# A minibinder on the sheet face of a DUF4878 protein

The surface this binder covers is a stretch of β-sheet, together with its neighbouring loops and the end of a helix. It belongs to a DUF4878 domain-containing protein from the Bacteroidota/Chlorobiota group, and the sequence shown may be just one domain of that protein.

Target sequence: MNRNFVLIVCVTLLAGCSSSKPTEEQLNNADYGLYPENYVDIAKAWLTDQYSSLSASGVRDLSIAKPVKGYQSGSLFDSGGPVFGYETEITYSVTASTGRRMATTRYRVLLLIRDGKVIRSKETTQ

Starting minibinder, 74 residues: NFPPEVELPPEEDDPEFRRAFREFMARMEEFFRRNPGPNVRMPGGKSPPEYFAEQLQRFLEDFDRREAARRAAQ

Backbone model:
């Protein structure tokens, strides 16, 4: 009976380890790279790569926030530790349509930018 | 990754469509439950969001095709 509890606790601990917050000293001393002046173009290029097989008319309502210094953590099984850079939040929708019916999916994604490219992405909900 | 939430137009009130849509979403939820993680490669090497978008488009097309066939049979 305790095996299910152990599994739940282990999953929680792994998620906690994967989401370790950098110390204030790490945040102050981190190298975030250069501010991505072309962040709009970088975000748009990322979207094109994500939806390379879809018709361009499927992606709508793109909003690209001004980047701020940020970080994203790797999983427990990656190199570990946070990766620093400039992070932008983008929102967009993808509409499926047949002329008779339509359905719209909304996405919110955090893009971590470094050296002129997106190096990490994380979907957030709502 | 779970499939994202999908919005239908407020005027979409066809009960047969809504039932089929709920069944489609349940199938997608099961698929993504069996294939978890952001690094999972979908069929054709697609990202999870692109794969879901394609499945949703196909679902709409398939439903419309079946609806048209039913109307033609009347």
């Amino acid at each position: 009976m305790n095996r299910n509890f152990v599994l739940i606790v282990c999953v929680t601990l792994l998620a906690g380890c994967s989401s370790s917050k950098p110390t204030e000293e790490q945040l102050n001393n981190a190298d975030y790279g250069l501010y991505p002046e072309n962040y709009v173009d970088i975000a748009k290029a990322w979207l094109t790569d994500q939806y390379s097989s879809l018709s361009a008319s499927g992606v709508r309502d793109l909003s690209i926030a001004k980047p701020v210094k940020g970080y994203q953590s790797g999983s427990l099984f990656d190199s570990g530790g946070p990766v620093f850079g400039y992070e932008t939040e983008i929102t967009y929708s993808v509409t499926a349509s047949t002329g008779r019916r339509m359905a719209t999916t909304r996405y919110r994604v955090l893009l971590l930018i470094r050296d002129g490219k997106v190096i990490r992405s994380k979907e957030t909900t709502q | 990754n779970f499939p994202p939430e999908v919005e239908l137009p407020p005027e979409e009130d066809d009960p047969e469509f809504r039932r089929a849509f709920r069944e489609f979403m349940a199938r997608m939820e099961e698929f993504f439950r069996r294939n978890p993680g952001p690094n999972v490669r979908m069929p054709g090497g697609k990202s999870p969001p692109e794969y879901f978008a394609e499945q949703l488009q196909r679902f709409l097309e398939d439903f419309d095709r079946r609806e048209a066939a039913r109307r033609a049979a009347q």

The binder lays its N-terminal loop along the target strand around T104 and rests its long second helix across the sheet. All structures and outcomes here come from computation, and none from an assay. Each trial makes one mutation in the incumbent, the best design so far.

## The borders of the patch

Trial 1. Can you tell whether D64→W improves the binder's predicted affinity?

Result: No, predicted affinity drops sharply. In helix 2, D64 forms a salt bridge with the target's R101, hydrogen-bonds to T98 and lies against T98 and R100. The tryptophan variant has no reliably modelled complex. A large neutral ring probably cannot replace a small acid beside this arginine-rich loop.

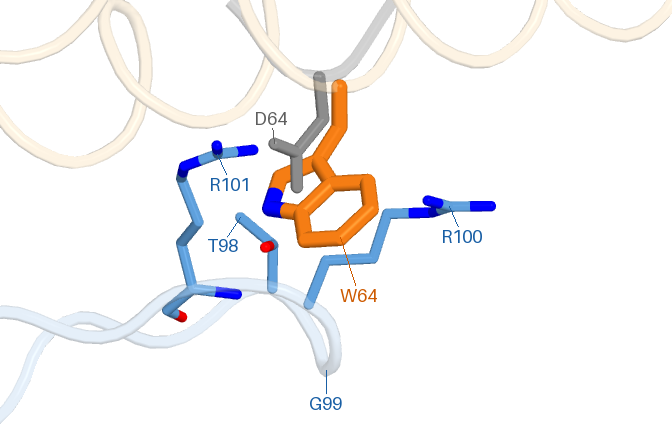
D64→W, overlaid on the earlier pose near target T98, R100 and R101, with the old side chain gray, the new one orange and target residues blue. In every panel, a dashed line is a polar contact in that particular model; the text goes by what most predictions agree on, which may be fewer bonds.

Trial 2. What does P48→R do to computed binding strength?

Result: It increases, and the variant becomes the incumbent. P48, at the start of helix 2, makes no consistent target contact. Arginine reaches the target's E123, packing against it and forming a salt bridge. This new charge pair plausibly outweighs losses nearby, which include the hydrogen bond from binder S47 to the backbone of target Q50.

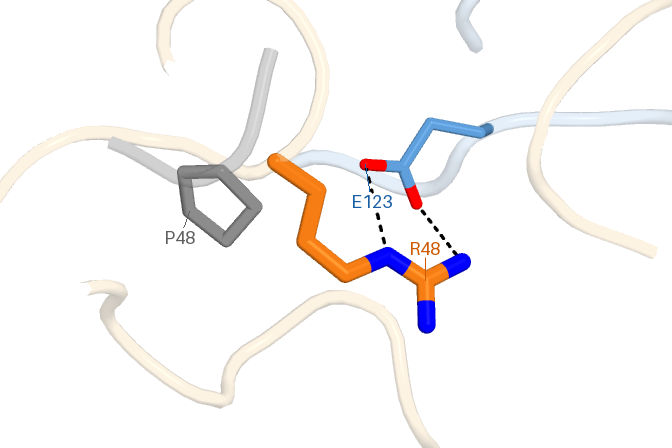
P48→R beside target E123.

Trial 3. Is predicted binding impaired by F2→M?

Result: Yes, severely. Near the binder's N-terminus, F2 rests on the target's Y107 and E123. With methionine, the placement of the binder becomes uncertain. Both side chains are hydrophobic, so the flat, rigid ring may be what suits this spot.

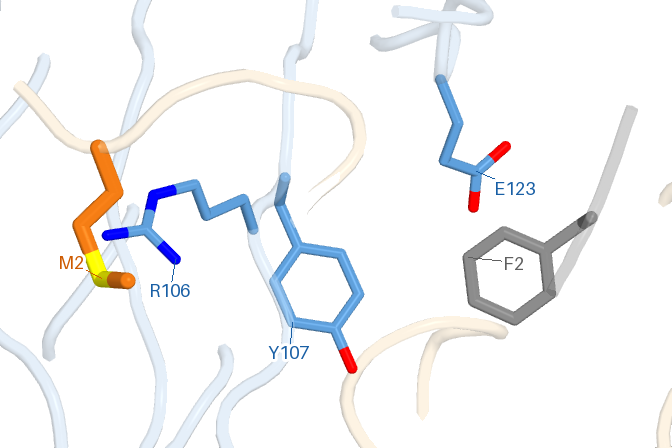
F2→M, overlaid on the earlier pose near target R106, Y107 and E123.

Trial 4. Would the E7→L variant be expected to bind less well than the incumbent?

Result: Yes, far less well. E7, in the N-terminal loop, makes a backbone-to-backbone hydrogen bond with the target's T104, and the variant finds no dependable fit. Leucine has the same backbone groups, so that contact alone does not explain the loss.

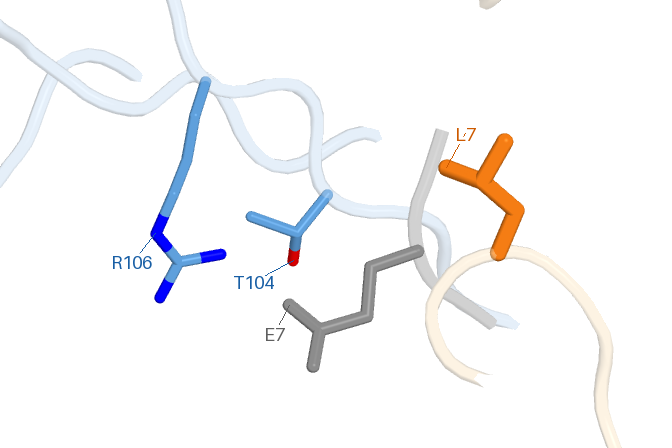
E7→L, overlaid on the earlier pose near target T104 and R106.

## The N-terminal loop and the body of helix 2

Trial 5. Could D14→Q boost binding in the model?

Result: No, it likely reduces binding. The binder's loop residue D14 forms a salt bridge with target R101. Glutamine keeps a hydrogen bond to that arginine, while binder L60 loses its contact with target M102. A neutral amide appears to be only a partial substitute for the negative charge.

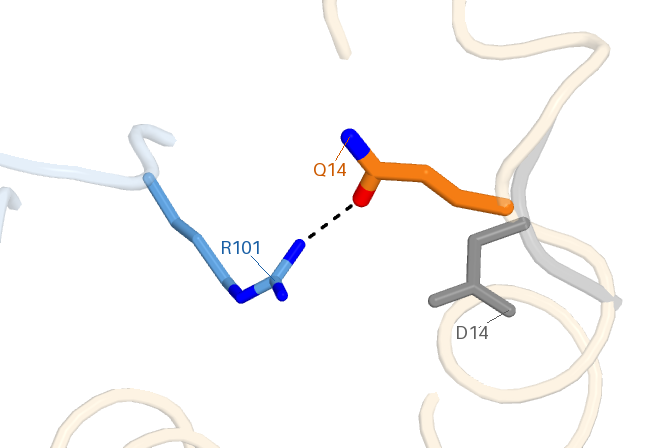
D14→Q beside target R101.

Trial 6. Does E54→D improve predicted affinity?

Result: No, it holds about steady, and the incumbent stays. E54, in helix 2, hydrogen-bonds to the target's S53. The shorter aspartate gives up that bond and only grazes target L54, which suggests that the bond contributes little.

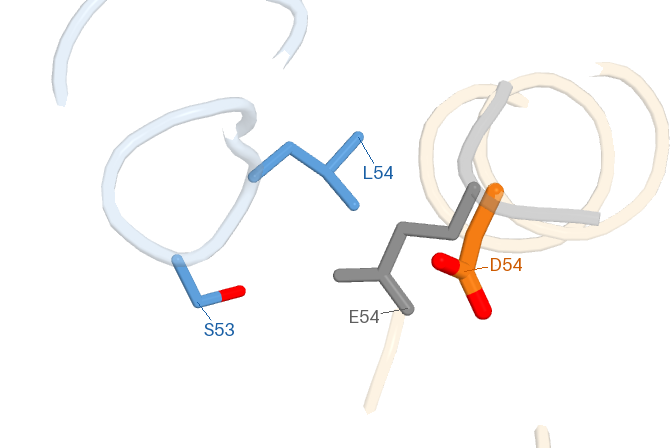
E54→D beside target S53 and L54.

Trial 7. How does L60→R affect modelled binding strength?

Result: It decreases greatly. From helix 2, L60 sits against the target's A96 and M102, a nonpolar spot well matched to leucine. The arginine variant cannot be placed with confidence. A long, positive side chain is probably unwelcome there, especially so near target R101.

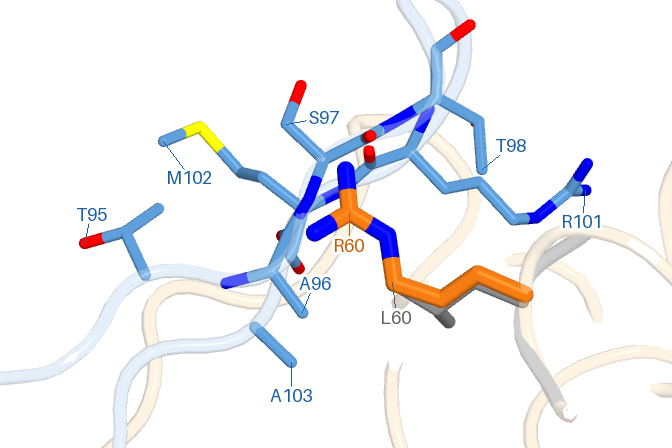
L60→R, overlaid on the earlier pose near target A96, R101 and M102.

Trial 8. Does F52→N impair predicted binding?

Result: Yes, badly. The binder's F52, early in helix 2, lies against target T105, and with asparagine the model settles on no trustworthy arrangement. A small polar amide presumably cannot cover the sheet as the ring does, and it may also weaken the binder's own packing.

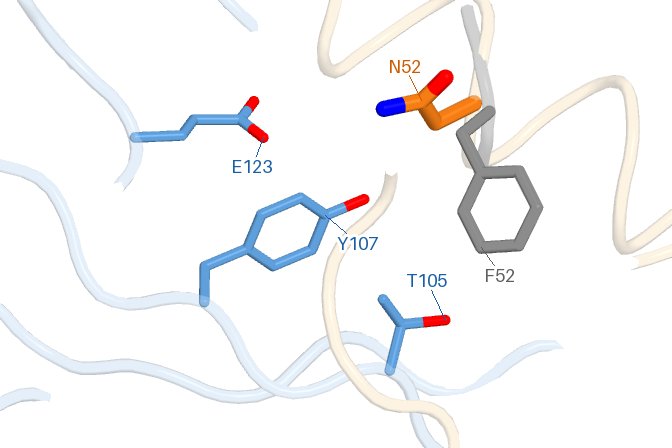
F52→N near target T105, Y107 and E123.

Trial 9. Is the D14→S variant predicted to bind less well than the incumbent?

Result: Yes, much less well. Serine removes the acid that pairs with target R101, and no convincing complex emerges. Together with trial 5, this suggests an order at position 14: a charged partner is best, a long polar one is second, and a short neutral one is poorest.

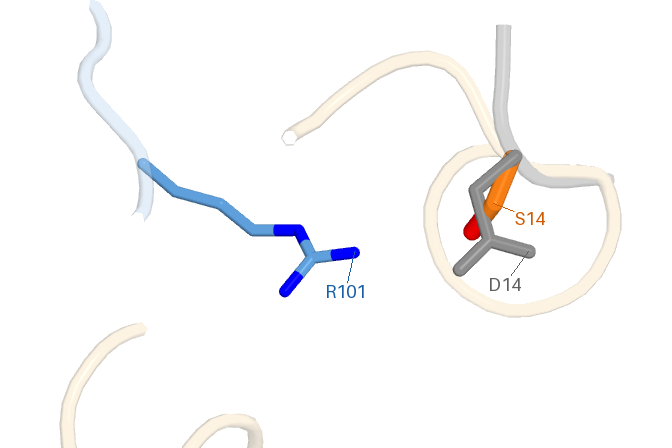
D14→S, overlaid on the earlier pose near target R101.

Trial 10. Might F2→S boost computed binding?

Result: No, it likely weakens it. Serine keeps no regular target contact where phenylalanine touches Y107 and E123. The salt bridge between binder R48 and target E123 also disappears, although binder S47 and P49 regain contacts with target Q50 and Y51. Both replacements at position 2 point to a preference for the ring, but the contacts do not explain why serine costs less than methionine.

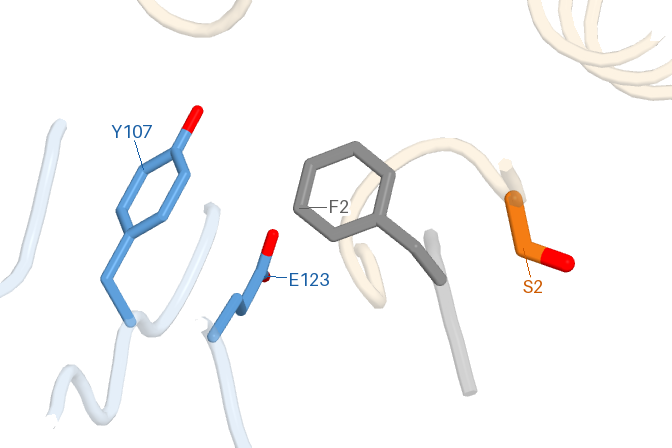
F2→S beside target Y107 and E123.

## Helix 2 across the sheet

Trial 11. Could you say whether A53→D improves predicted affinity?

Result: Yes, it improves, and this variant takes over as the incumbent. The binder's A53 only brushes the target's Y51, L54, V94 and Y107. Aspartate hydrogen-bonds to both tyrosines and packs against V94 and Y107. Tyrosine hydroxyls are good donors to a carboxylate, which probably explains why an acid suits this otherwise hydrophobic site. Elsewhere, binder R41 gains a salt bridge with target D49.

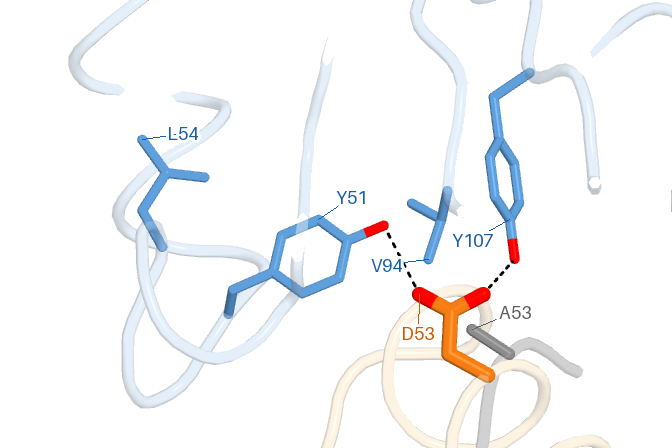
A53→D among target Y51, L54, V94 and Y107.

Trial 12. What is the impact of Q57→T on computed binding strength?

Result: It decreases. Q57, in helix 2, hydrogen-bonds to the backbone of target S97, whereas threonine makes only glancing contact with A96. The salt bridge from binder R41 to target D49 goes too. Lost contacts need not be the cause: threonine branches close to the backbone, which may suit this helical position poorly.

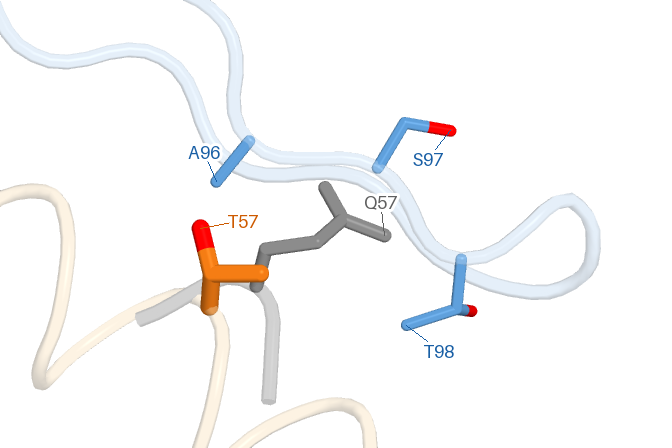
Q57→T beside target A96, S97 and T98.

Trial 13. Is modelled binding impaired by D53→M?

Result: Yes, heavily. Methionine cannot reproduce the hydrogen bonds from binder D53 to target Y51 and Y107, and the binding mode becomes doubtful. Alanine lacks those bonds too and still gives a complex, so the longer side chain may also crowd the site.

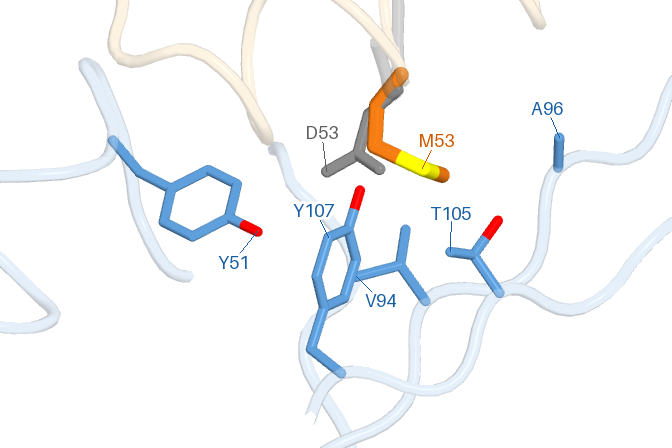
D53→M, overlaid on the earlier pose near target Y51, V94 and Y107.

Trial 14. Would the P49→Y variant be expected to bind less well than the incumbent?

Result: No, it is predicted to bind better and becomes the incumbent. Near the start of helix 2, P49 touches target Y107 and hydrogen-bonds to it through the backbone. Tyrosine spreads across the target's W46, Q50, Y51, Y107, V109 and E123, and hydrogen-bonds to E123. The ring seems to fill an aromatic hollow that proline leaves open, with an acid at the rim to receive its hydroxyl. Binder Q57 also comes to rest on target A96, while the R41 salt bridge is lost.

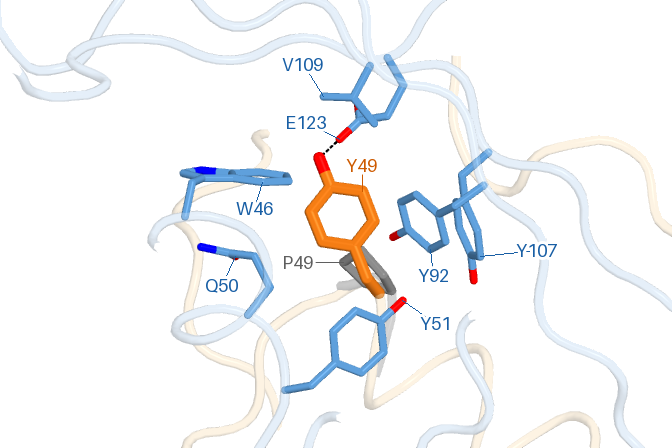
P49→Y among target W46, Q50, Y51, Y107, V109 and E123.

## Along helix 2 and back to the N-terminus

Trial 15. Could E67→W boost predicted binding?

Result: No, it likely reduces binding a great deal. Late in helix 2, E67 forms a salt bridge with target R101. Tryptophan leaves the model without a credible docking position. As at position 64, trading an acid for a bulky ring seems to suit the arginine loop poorly.

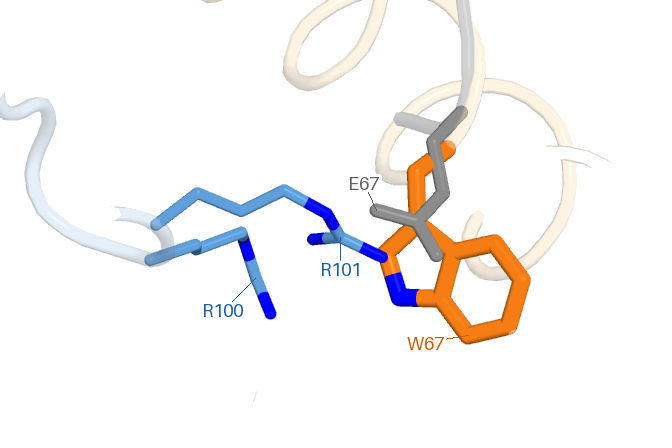
E67→W, overlaid on the earlier pose near target R100 and R101.

Trial 16. Does Q57→N improve computed affinity?

Result: No, it stays about the same, and the mutation is not kept. Asparagine still lies against target A96 but loses glutamine's hydrogen bond to the S97 backbone. That bond therefore looks dispensable. Threonine's poorer showing may reflect its shape or its scant contact with A96, though it was tried in an earlier incumbent.

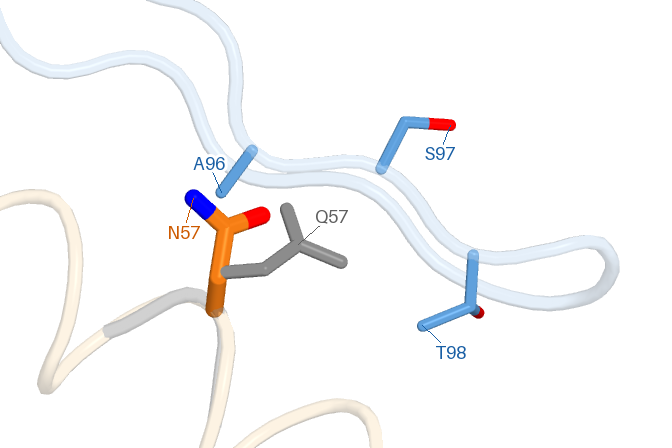
Q57→N beside target A96, S97 and T98.

Trial 17. What effect does N1→P have on predicted binding strength?

Result: It is essentially unaffected, so the incumbent stands. The binder's first residue, N1, just skims target E123 and T125. Proline settles against T125, and binder R41 regains its salt bridge with target D49. These peripheral contacts apparently add little.

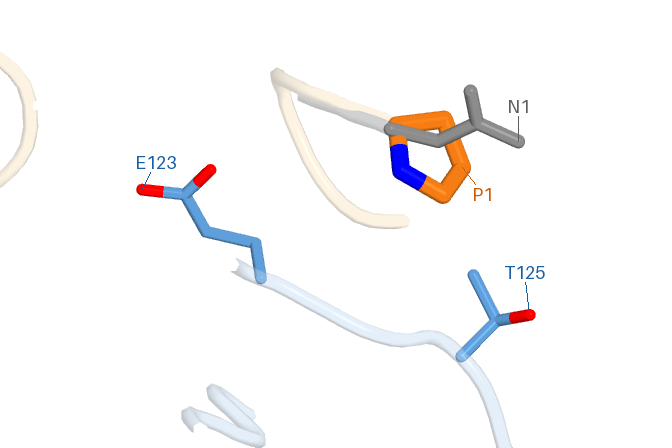
N1→P beside target E123 and T125.

Trial 18. Does R48→D impair binding in the model?

Result: Yes, drastically. Binder R48 forms a salt bridge with target E123, and reversing its charge leaves no well-defined complex. Proline is tolerated here in the starting design, so repulsion between the acids probably adds to the cost of the lost bridge.

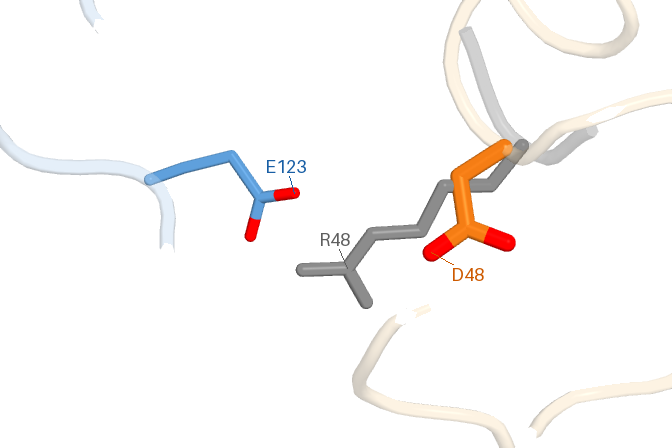
R48→D, overlaid on the earlier pose near target E123.

Trial 19. Would E7→L, made in the current incumbent, be expected to bind less well?

Result: Yes, far less well. The binder shifts on the target, and the backbone pairing of position 7 with T104 gives way to a faint contact with target V9. Binder V6 also leaves target A103. Leucine may disturb how the loop lies along the strand, but the contacts do not show why.

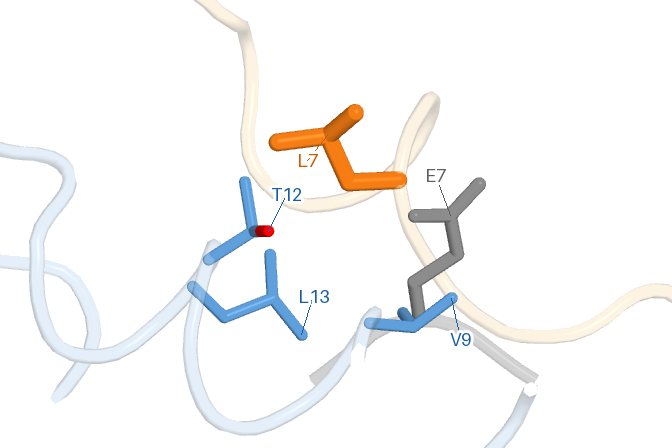
E7→L near target V9, T12 and L13, with the old binder overlaid on the new pose.

## The design and its interface

The best design overall carries P48→R/P49→Y/A53→D. It has a confidently modelled interface and is predicted to bind far better than the starting design.

Final sequence: NFPPEVELPPEEDDPEFRRAFREFMARMEEFFRRNPGPNVRMPGGKSRYEYFDEQLQRFLEDFDRREAARRAAQ

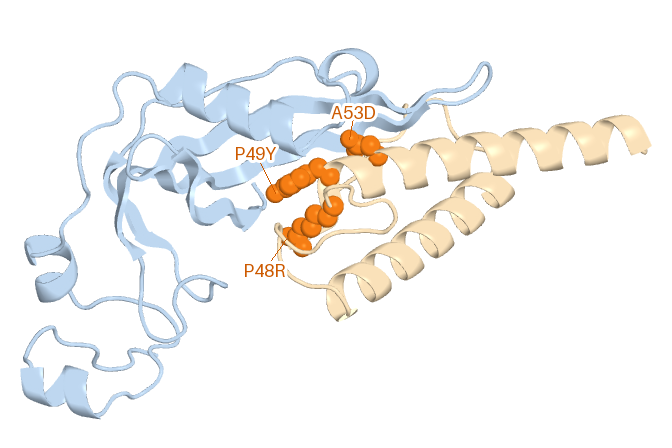
The whole final complex, with the target pale blue, the binder pale orange and the side chains that differ from the start as orange spheres.

At the target's tyrosine-rich end, the predictions favor a positive side chain at binder position 48 to meet E123, a tyrosine at 49 to lie among W46, Y51 and Y107, and a short acid at 53 to bond with Y51 and Y107. They disfavor an acid at 48 and methionine at 53.

Across the sheet, they favor phenylalanine at binder position 2 against target Y107 and E123, phenylalanine at 52 against T105, and leucine at 60 against A96 and M102. Polar or charged replacements fare poorly at these positions, as does methionine at 2. Binder position 7, which pairs with the backbone of target T104, is better left as glutamate than changed to leucine.

Around target R101, the predictions favor keeping the acids at binder positions 14, 64 and 67, where every neutral replacement tried does worse. There is more freedom at binder positions 1, 54 and 57, which accept proline, aspartate and asparagine respectively with little predicted change, though threonine at 57 is best avoided.